The target is a bacterial stress-response A/B barrel domain-containing protein.

Target sequence: MFVHAVYFWLREGLTPAERERFEAGLQALCAIDAVRHGYVGSPAATERPVIERGYSRALVLVFADEGAHDRYQTHPVHDRFRAECGGLWTAVRIYDSVGDADAA

Starting nanobody, numbered sequentially along the chain: EVQLLESGGGEVQPGGSLRLSCAASGFIDGILDMSWYRQAPGKQREWVSTISSRGGTYYAESVKGRFTISRDNAKNTLYLQMSSLRAEDTAVYYCATLARIGYSGSTDEQNYWGQGTLVTVKP

Predicted complex (target, then binder):
């Protein structure tokens, strides 16, 4: 499995319409057929110095393999998301990871 | 850091044309996604057009068929060819990019914006 975890820092002062467009964009990404499982969330209430709580939204996507992730990255919906929504954030941080193939 | 400098704004009559340019400099790693935004007085900033790092072009519905985005990768310069201009196109036009920052394996991106160039379409 390939896990693509993305943390967005949104611009301050987004209008309700801008926020709605971003949220719809995240849902459209989760609906891309290469995505096995999609999750959208916000910082949890947990609070310790080691915990990053400064981001606005999280997008965590699970793919069957790196090939599925590559198809997501080049998908027209993904390109449109970046084009239409990229100006709504100030920064993004990405963590890509792979699981053990022989978990048995 | 990435720096963006817009130019080519000015006054034009309705139906006229202008070509905007945006020169990108600084720490540029690879080919960037680059965009145009605009903000008319008293209105929210709105997305106009994007050219992706893979060359795909995207346009807001209000400008489709009238504006053409392009890029010269050798000069790191973004262009917006505007045609059939209308009074509603009067705005400050901003160049923007998502630039890669950070180390391989943990890929971060950050938005960078230019200072803007004014386009005025006379009534």
């Amino acid at each position: 499995m390939f896990v693509h975890a993305v943390y967005f820092w949104l611009r301050e002062g987004l209008t309700p319409a801008e926020r709605e467009r971003f949220e719809a964009g995240l849902q459209a990404l989760c609906a891309i057929d290469a995505v096995r499982h999609g999750y959208v969330g916000s910082p949890a209430a947990t609070e310790r110095p080691v915990i990053e709580r400064g981001y606005s939204r999280a997008l965590v996507l699970v793919f069957a393999d790196e090939g599925a992730h590559d198809r997501y990255q080049t998908h027209p919906v993904h390109d449109r998301f970046r084009a239409e929504c990229g100006g709504l954030w100030t920064a993004v941080r990405i963590y890509d990871s792979v699981g053990d193939a022989d978990a048995a | 850091e990435v720096q963006l400098l817009e130019s080519g704004g000015g006054e034009v009559q309705p139906g006229g044309s202008l070509r905007l340019s945006c020169a990108a400099s600084g720490f540029i790693d690879g080919i960037l996604d680059m965009s145009w935004y605009r903000q008319a007085p008293g209105k929210q900033r709105e997305w106009v057009s994007t050219i992706s790092s893979r060359g795909g072009t995207y346009y807001a519905e209000s400008v489709k068929g009238r504006f053409t985005i392009s890029r010269d990768n050798a000069k790191n310069t973004l262009y917006l060819q505007m045609s059939s201009l209308r009074a509603e196109d009067t705005a400050v036009y901003y160049c923007a990019t998502l630039a890669r920052i950070g180390y391989s394996g943990s890929t971060d991106e950050q938005n960078y914006w230019g200072q803007g160039t004014l386009v005025t379409v006379k009534p």

All structures and effects described here are predictions from a structural model, plausible but untested by experiment.

## Mutant 1

The first mutant is R54->K/E109->D. The binder's R54, in CDR2, forms a salt bridge with target D79, while its E109, in CDR3, forms one with target R82 and pairs backbones with V92. Together the changes are predicted to impair binding severely, leaving no reliable pose. Both preserve charge but shorten the side chain, so reach or geometry may matter at one site or both.

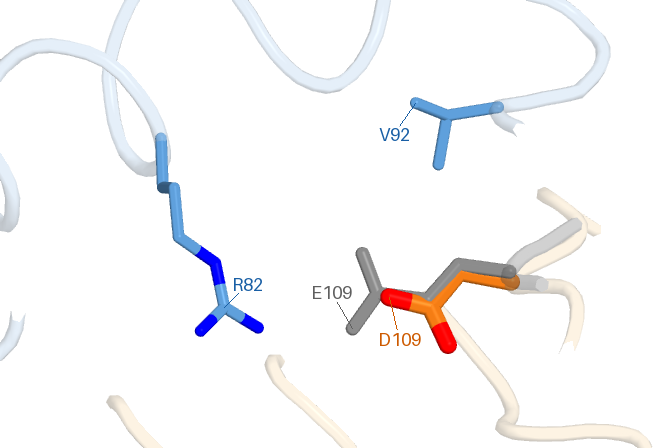
E109->D beside target R82 and V92, with the old side chain gray, the new one orange and target residues blue. These views use one predicted model apiece and draw its polar contacts as dashes; a bond that most other predictions lack is treated as absent in the text.

## Mutant 2

D108->W/E109->R replaces the CDR3 acids that pair with target R93 and R82. This is predicted to impair binding, and the binder cannot be placed with confidence. Removing two negative charges and adding a positive one probably suits these arginines poorly.

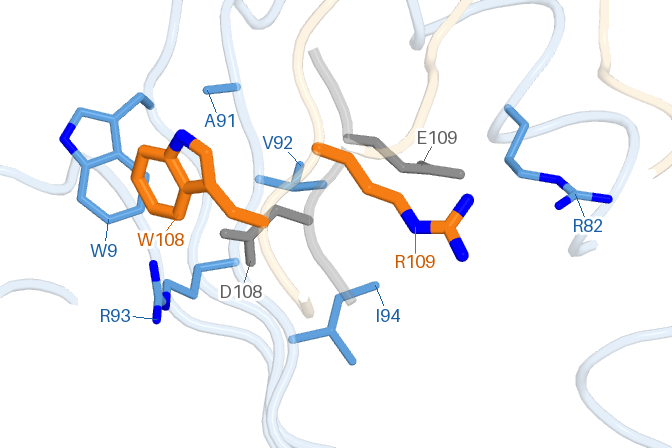
D108->W/E109->R near target R82, V92 and R93.

## Mutant 3

In T50->I/R54->H/Q110->L, binder T50 hydrogen-bonds to the backbone of target A83, R54 contacts target T74 and D79, and Q110 grazes target T90 and A91. Binding is predicted to be greatly impaired. No dependable pose emerges, perhaps because the polar contacts of T50 or R54 are lost.

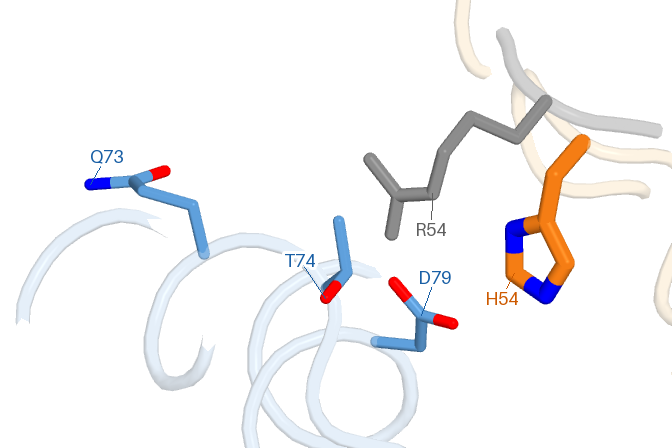
R54->H with target Q73, T74 and D79.

## Mutant 4

Y59->L/E109->D/Q110->I alters a CDR2 tyrosine with no lasting target contact, the acid facing target R82, and the glutamine beside target T90 and A91. The combination is predicted to impair binding. Without a trustworthy pose, contacts cannot show which change is responsible.

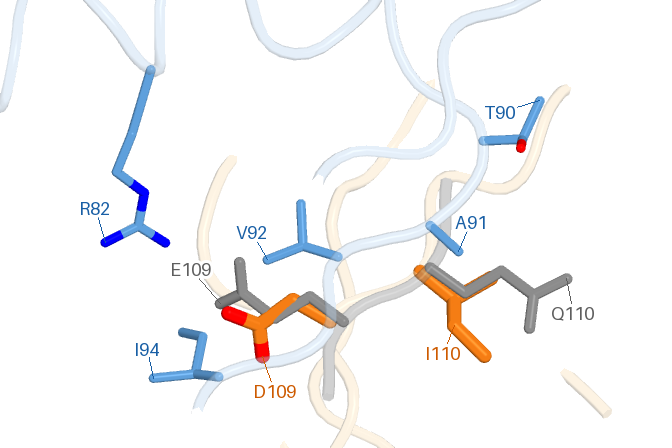
E109->D/Q110->I near target R82, T90, A91 and V92.

## Mutant 5

Next comes Y58->G/L98->W. Binder Y58, in CDR2, lies against the target's helical D79, R80 and A83 and hydrogen-bonds to D79; CDR3's L98 rests on target W89. The pair is predicted to impair binding sharply, and the pose becomes uncertain. Glycine may leave a gap against the helix, or tryptophan may crowd its neighbours.

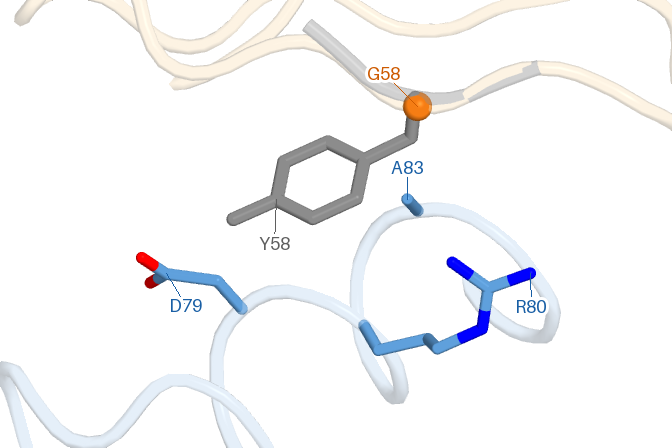
Y58->G, overlaid on the earlier design's pose, with target D79, R80 and A83.

## Mutant 6

G105->R/S106->H changes two CDR3 residues that make no consistent contact with the target. Predicted binding is essentially unchanged, and neither change is kept. H106 now leans on target Y95 while R105 finds no steady partner, suggesting a tolerant stretch at the edge of the interface.

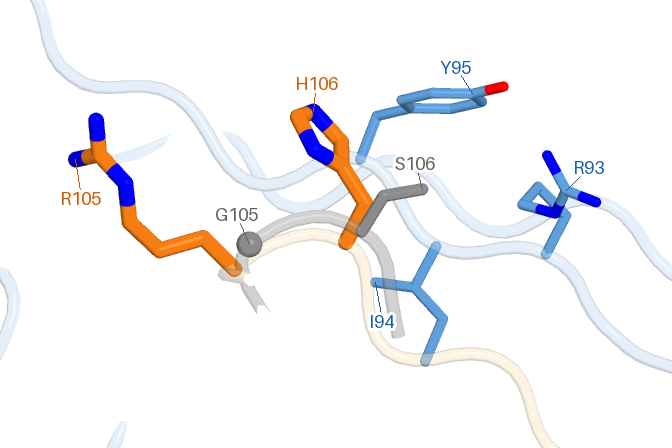
G105->R/S106->H near target R93, I94 and Y95.

## Mutant 7

R54->Y/D108->W/N111->L replaces the binder's partners for target D79 and R93, along with CDR3's N111, which hydrogen-bonds to the target backbone at G86, W89 and T90. These changes are predicted to impair binding heavily. No convincing pose remains, plausibly because the new side chains cannot form the salt bridges or reproduce asparagine's hydrogen bonds.

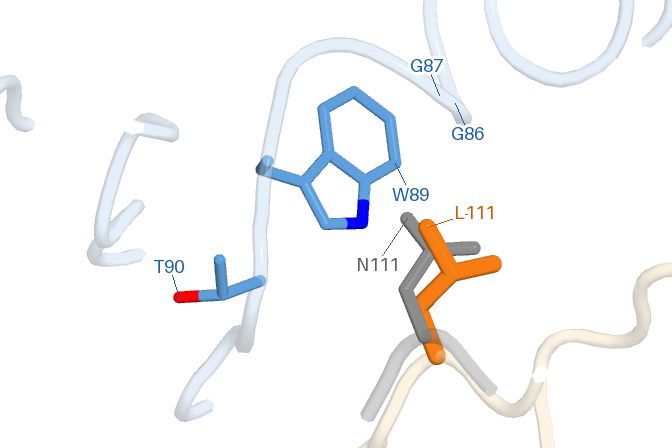
N111->L with target G86, G87, W89 and T90.

## Mutant 8

G105->A/E109->D adds a methyl group at a position with no steady contact and shortens the acid that reaches target R82. Binding is predicted to stay about level, so the starting sequence remains the working design.

The pose shifts: D109 loses the salt bridge and only brushes target T90, A91 and V92, while binder L98 moves from target W89 to R82 and G86. This repacking may compensate. Since aspartate can be tolerated here, its companion changes probably contributed to the losses in mutants 1 and 4.

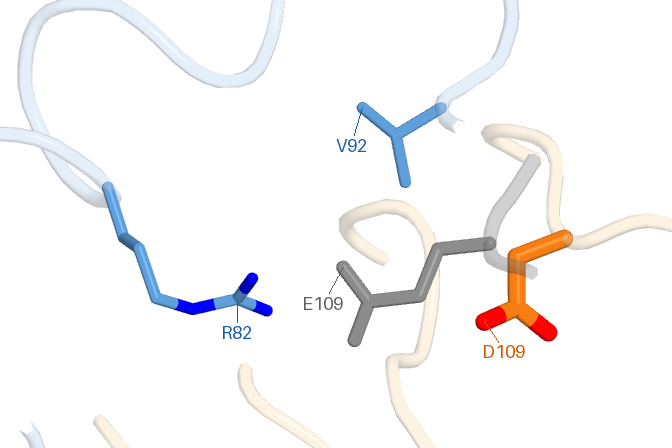
E109->D with target R82 and V92.

## Mutant 9

In S52->N/Q110->G, the CDR2 serine has no stable target contact, and the glutamine lightly touches target T90 and A91. The mutant is predicted to improve binding and becomes the working design. N52 just reaches target D79, and G110 keeps the same faint contacts. These small differences do not explain the gain.

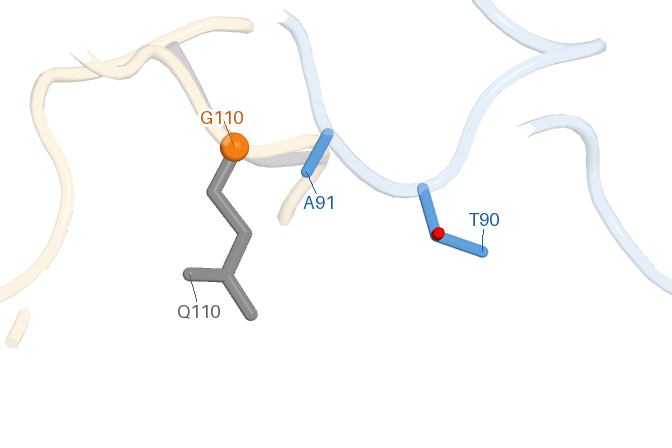
Q110->G beside target T90 and A91.

## Mutant 10

N52->Y/E109->Y puts tyrosines in place of the asparagine near target D79 and the glutamate engaging target R82 and V92. The prediction is strongly impaired binding, with no reliable placement of the binder. The lost charge pair, the bulky rings or both could be responsible.

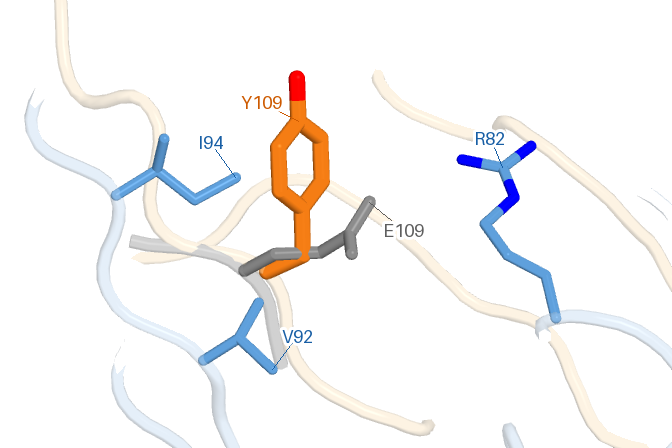
E109->Y near target R82, V92 and I94.

## Mutant 11

With N52->H/T107->L/D108->K, the residues replaced are N52, grazing target D79; T107, hydrogen-bonded to the backbone of target I94; and D108, paired with target R93. This set is predicted to impair binding markedly and gives no credible pose. Repulsion between the new lysine and R93 is a likely contributor, though it is not tested alone.

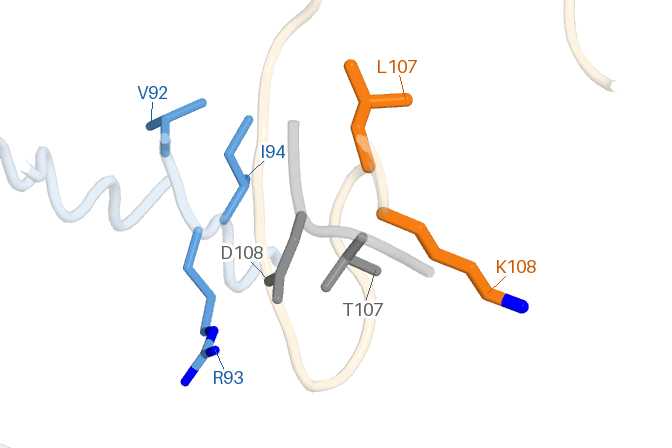
T107->L/D108->K, overlaid on the earlier design's pose, with target V92, R93 and I94.

## Mutant 12

D108->E/G110->R lengthens the acid paired with target R93 and replaces the glycine skimming target T90 and A91. The changes are predicted to improve binding, and both join the working design.

E108 retains the salt bridge, and R110 still makes only light contact. Elsewhere, binder L98 gains contact with target G86, and binder T107 now bonds to target I94 backbone to backbone. CDR3 may sit better along the target strand, but neither change can be credited separately.

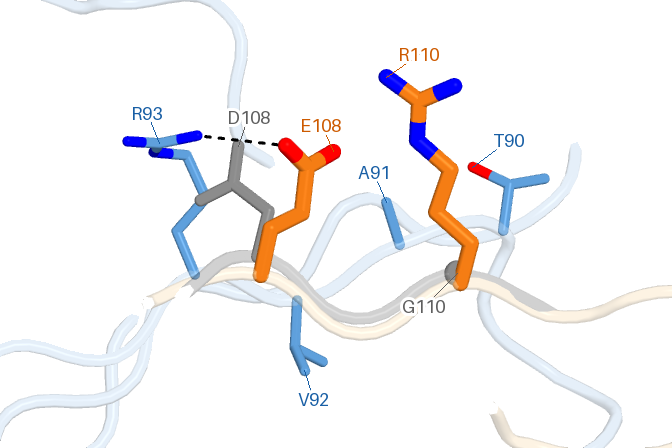
D108->E/G110->R along target T90, A91, V92 and R93.

## Mutant 13

E109->L/N111->T changes the glutamate bridging to target R82 and the asparagine bonded to target G86, W89 and T90. It is predicted to impair binding. L109 keeps the backbone bond to target V92 and touches I94, but the salt bridge is gone, and T111 bonds only to G86. The added nonpolar contact apparently cannot replace the lost polar ones.

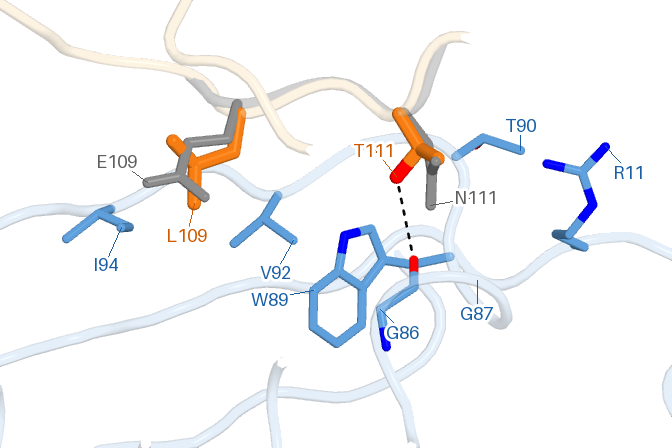
E109->L/N111->T with target G86, W89, T90, V92 and I94.

## Mutant 14

In G56->V/Y58->L/N111->T, CDR2's G56 has no regular target contact, Y58 covers target D79, R80 and A83, and N111 bonds to target G86, W89 and T90. Binding is predicted to improve, and the working design takes all three changes.

V56 grazes target D79, L58 stays against D79 and R80, and T111 preserves the hydrogen bonds, although binder T50 loses its bond to target A83. The aliphatic pair may fit the helix better, but the contacts give no clear cause. Threonine's acceptability here points toward E109->L as the liability in mutant 13.

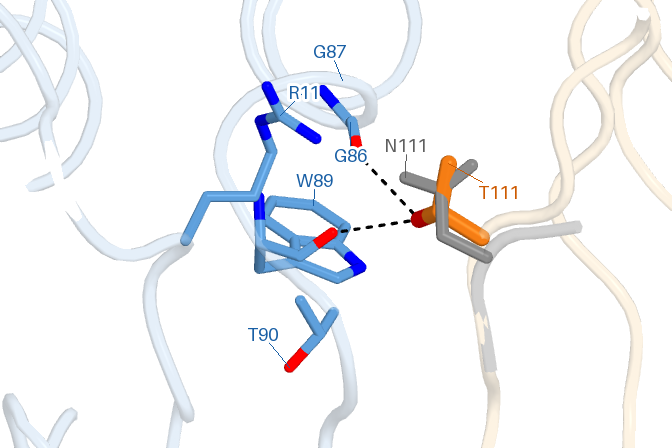
N111->T beside target G86, G87, W89 and T90.

## Mutant 15

S106->G/T107->I/E109->L replaces a serine with no steady partner, the threonine backbone-paired with target I94, and the glutamate bonded to target R82 and V92. The mutant is predicted to impair binding. L109 holds on to V92 but loses the salt bridge, and I107 loses steady contact. The missing charge may be the main cost, with glycine perhaps loosening the loop.

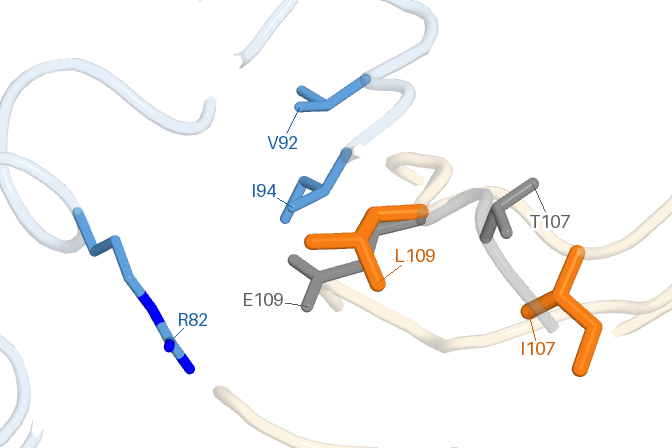
T107->I/E109->L near target R82, V92 and I94.

## Mutant 16

T107->I/E109->L changes the same partners of target I94, R82 and V92 while leaving binder S106 intact. This too is predicted to impair binding. Both backbone bonds survive, I107 nestles against target I94 and Y95, and L109 against V92 and I94. Even this extra packing seems unable to offset losing the salt bridge to R82.

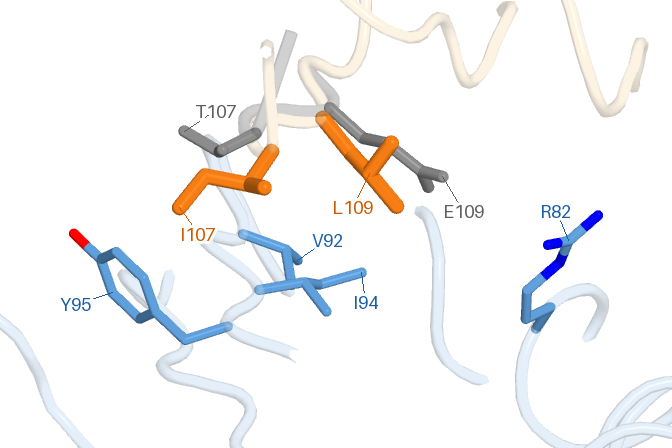
T107->I/E109->L with target R82, V92, I94 and Y95.

## What the predictions favor

The best design is mutant 14, which carries S52->N/G56->V/Y58->L/D108->E/Q110->R/N111->T and is predicted to bind far better than the start, with a confidently modelled interface.

Final sequence: EVQLLESGGGEVQPGGSLRLSCAASGFIDGILDMSWYRQAPGKQREWVSTINSRGVTLYAESVKGRFTISRDNAKNTLYLQMSSLRAEDTAVYYCATLARIGYSGSTEERTYWGQGTLVTVKP

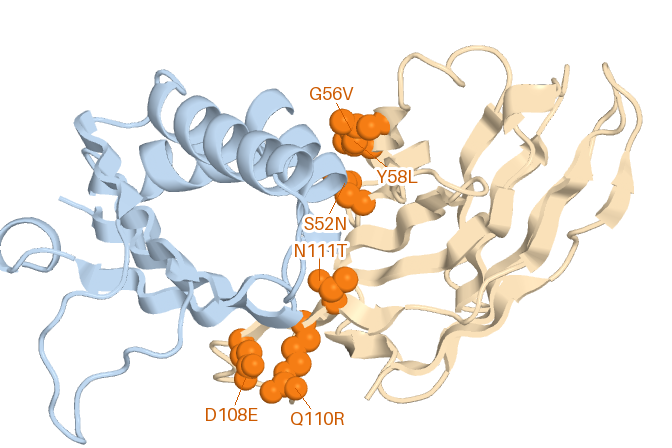
The final complex, with the target pale blue, the binder pale orange and side chains that differ from the start as orange spheres.

The predictions favor a CDR3 that pairs its backbone with the target strand, through binder positions 107, 109 and 111, and offers acids to the nearby arginines. Glutamate suits 108, beside target R93, and 109, which joins binder D33 in pairing with target R82. Position 111 suits a small hydrogen-bonding side chain, either asparagine or threonine.

Along the target's helical surface, they favor arginine at binder position 54 for target D79, and leucine-sized packing at 58 and 98, with tyrosine also workable at 58. The binder's framework aromatics Y37, W47 and W113 contact this surface too, but were never varied.

Binder positions 105, 106 and 110 appear more permissive. The changes to avoid are nonpolar or positive residues at 108 and 109, replacement of R54, and glycine at 58 together with tryptophan at 98. Because every mutant combines changes, these preferences for single positions remain inferences.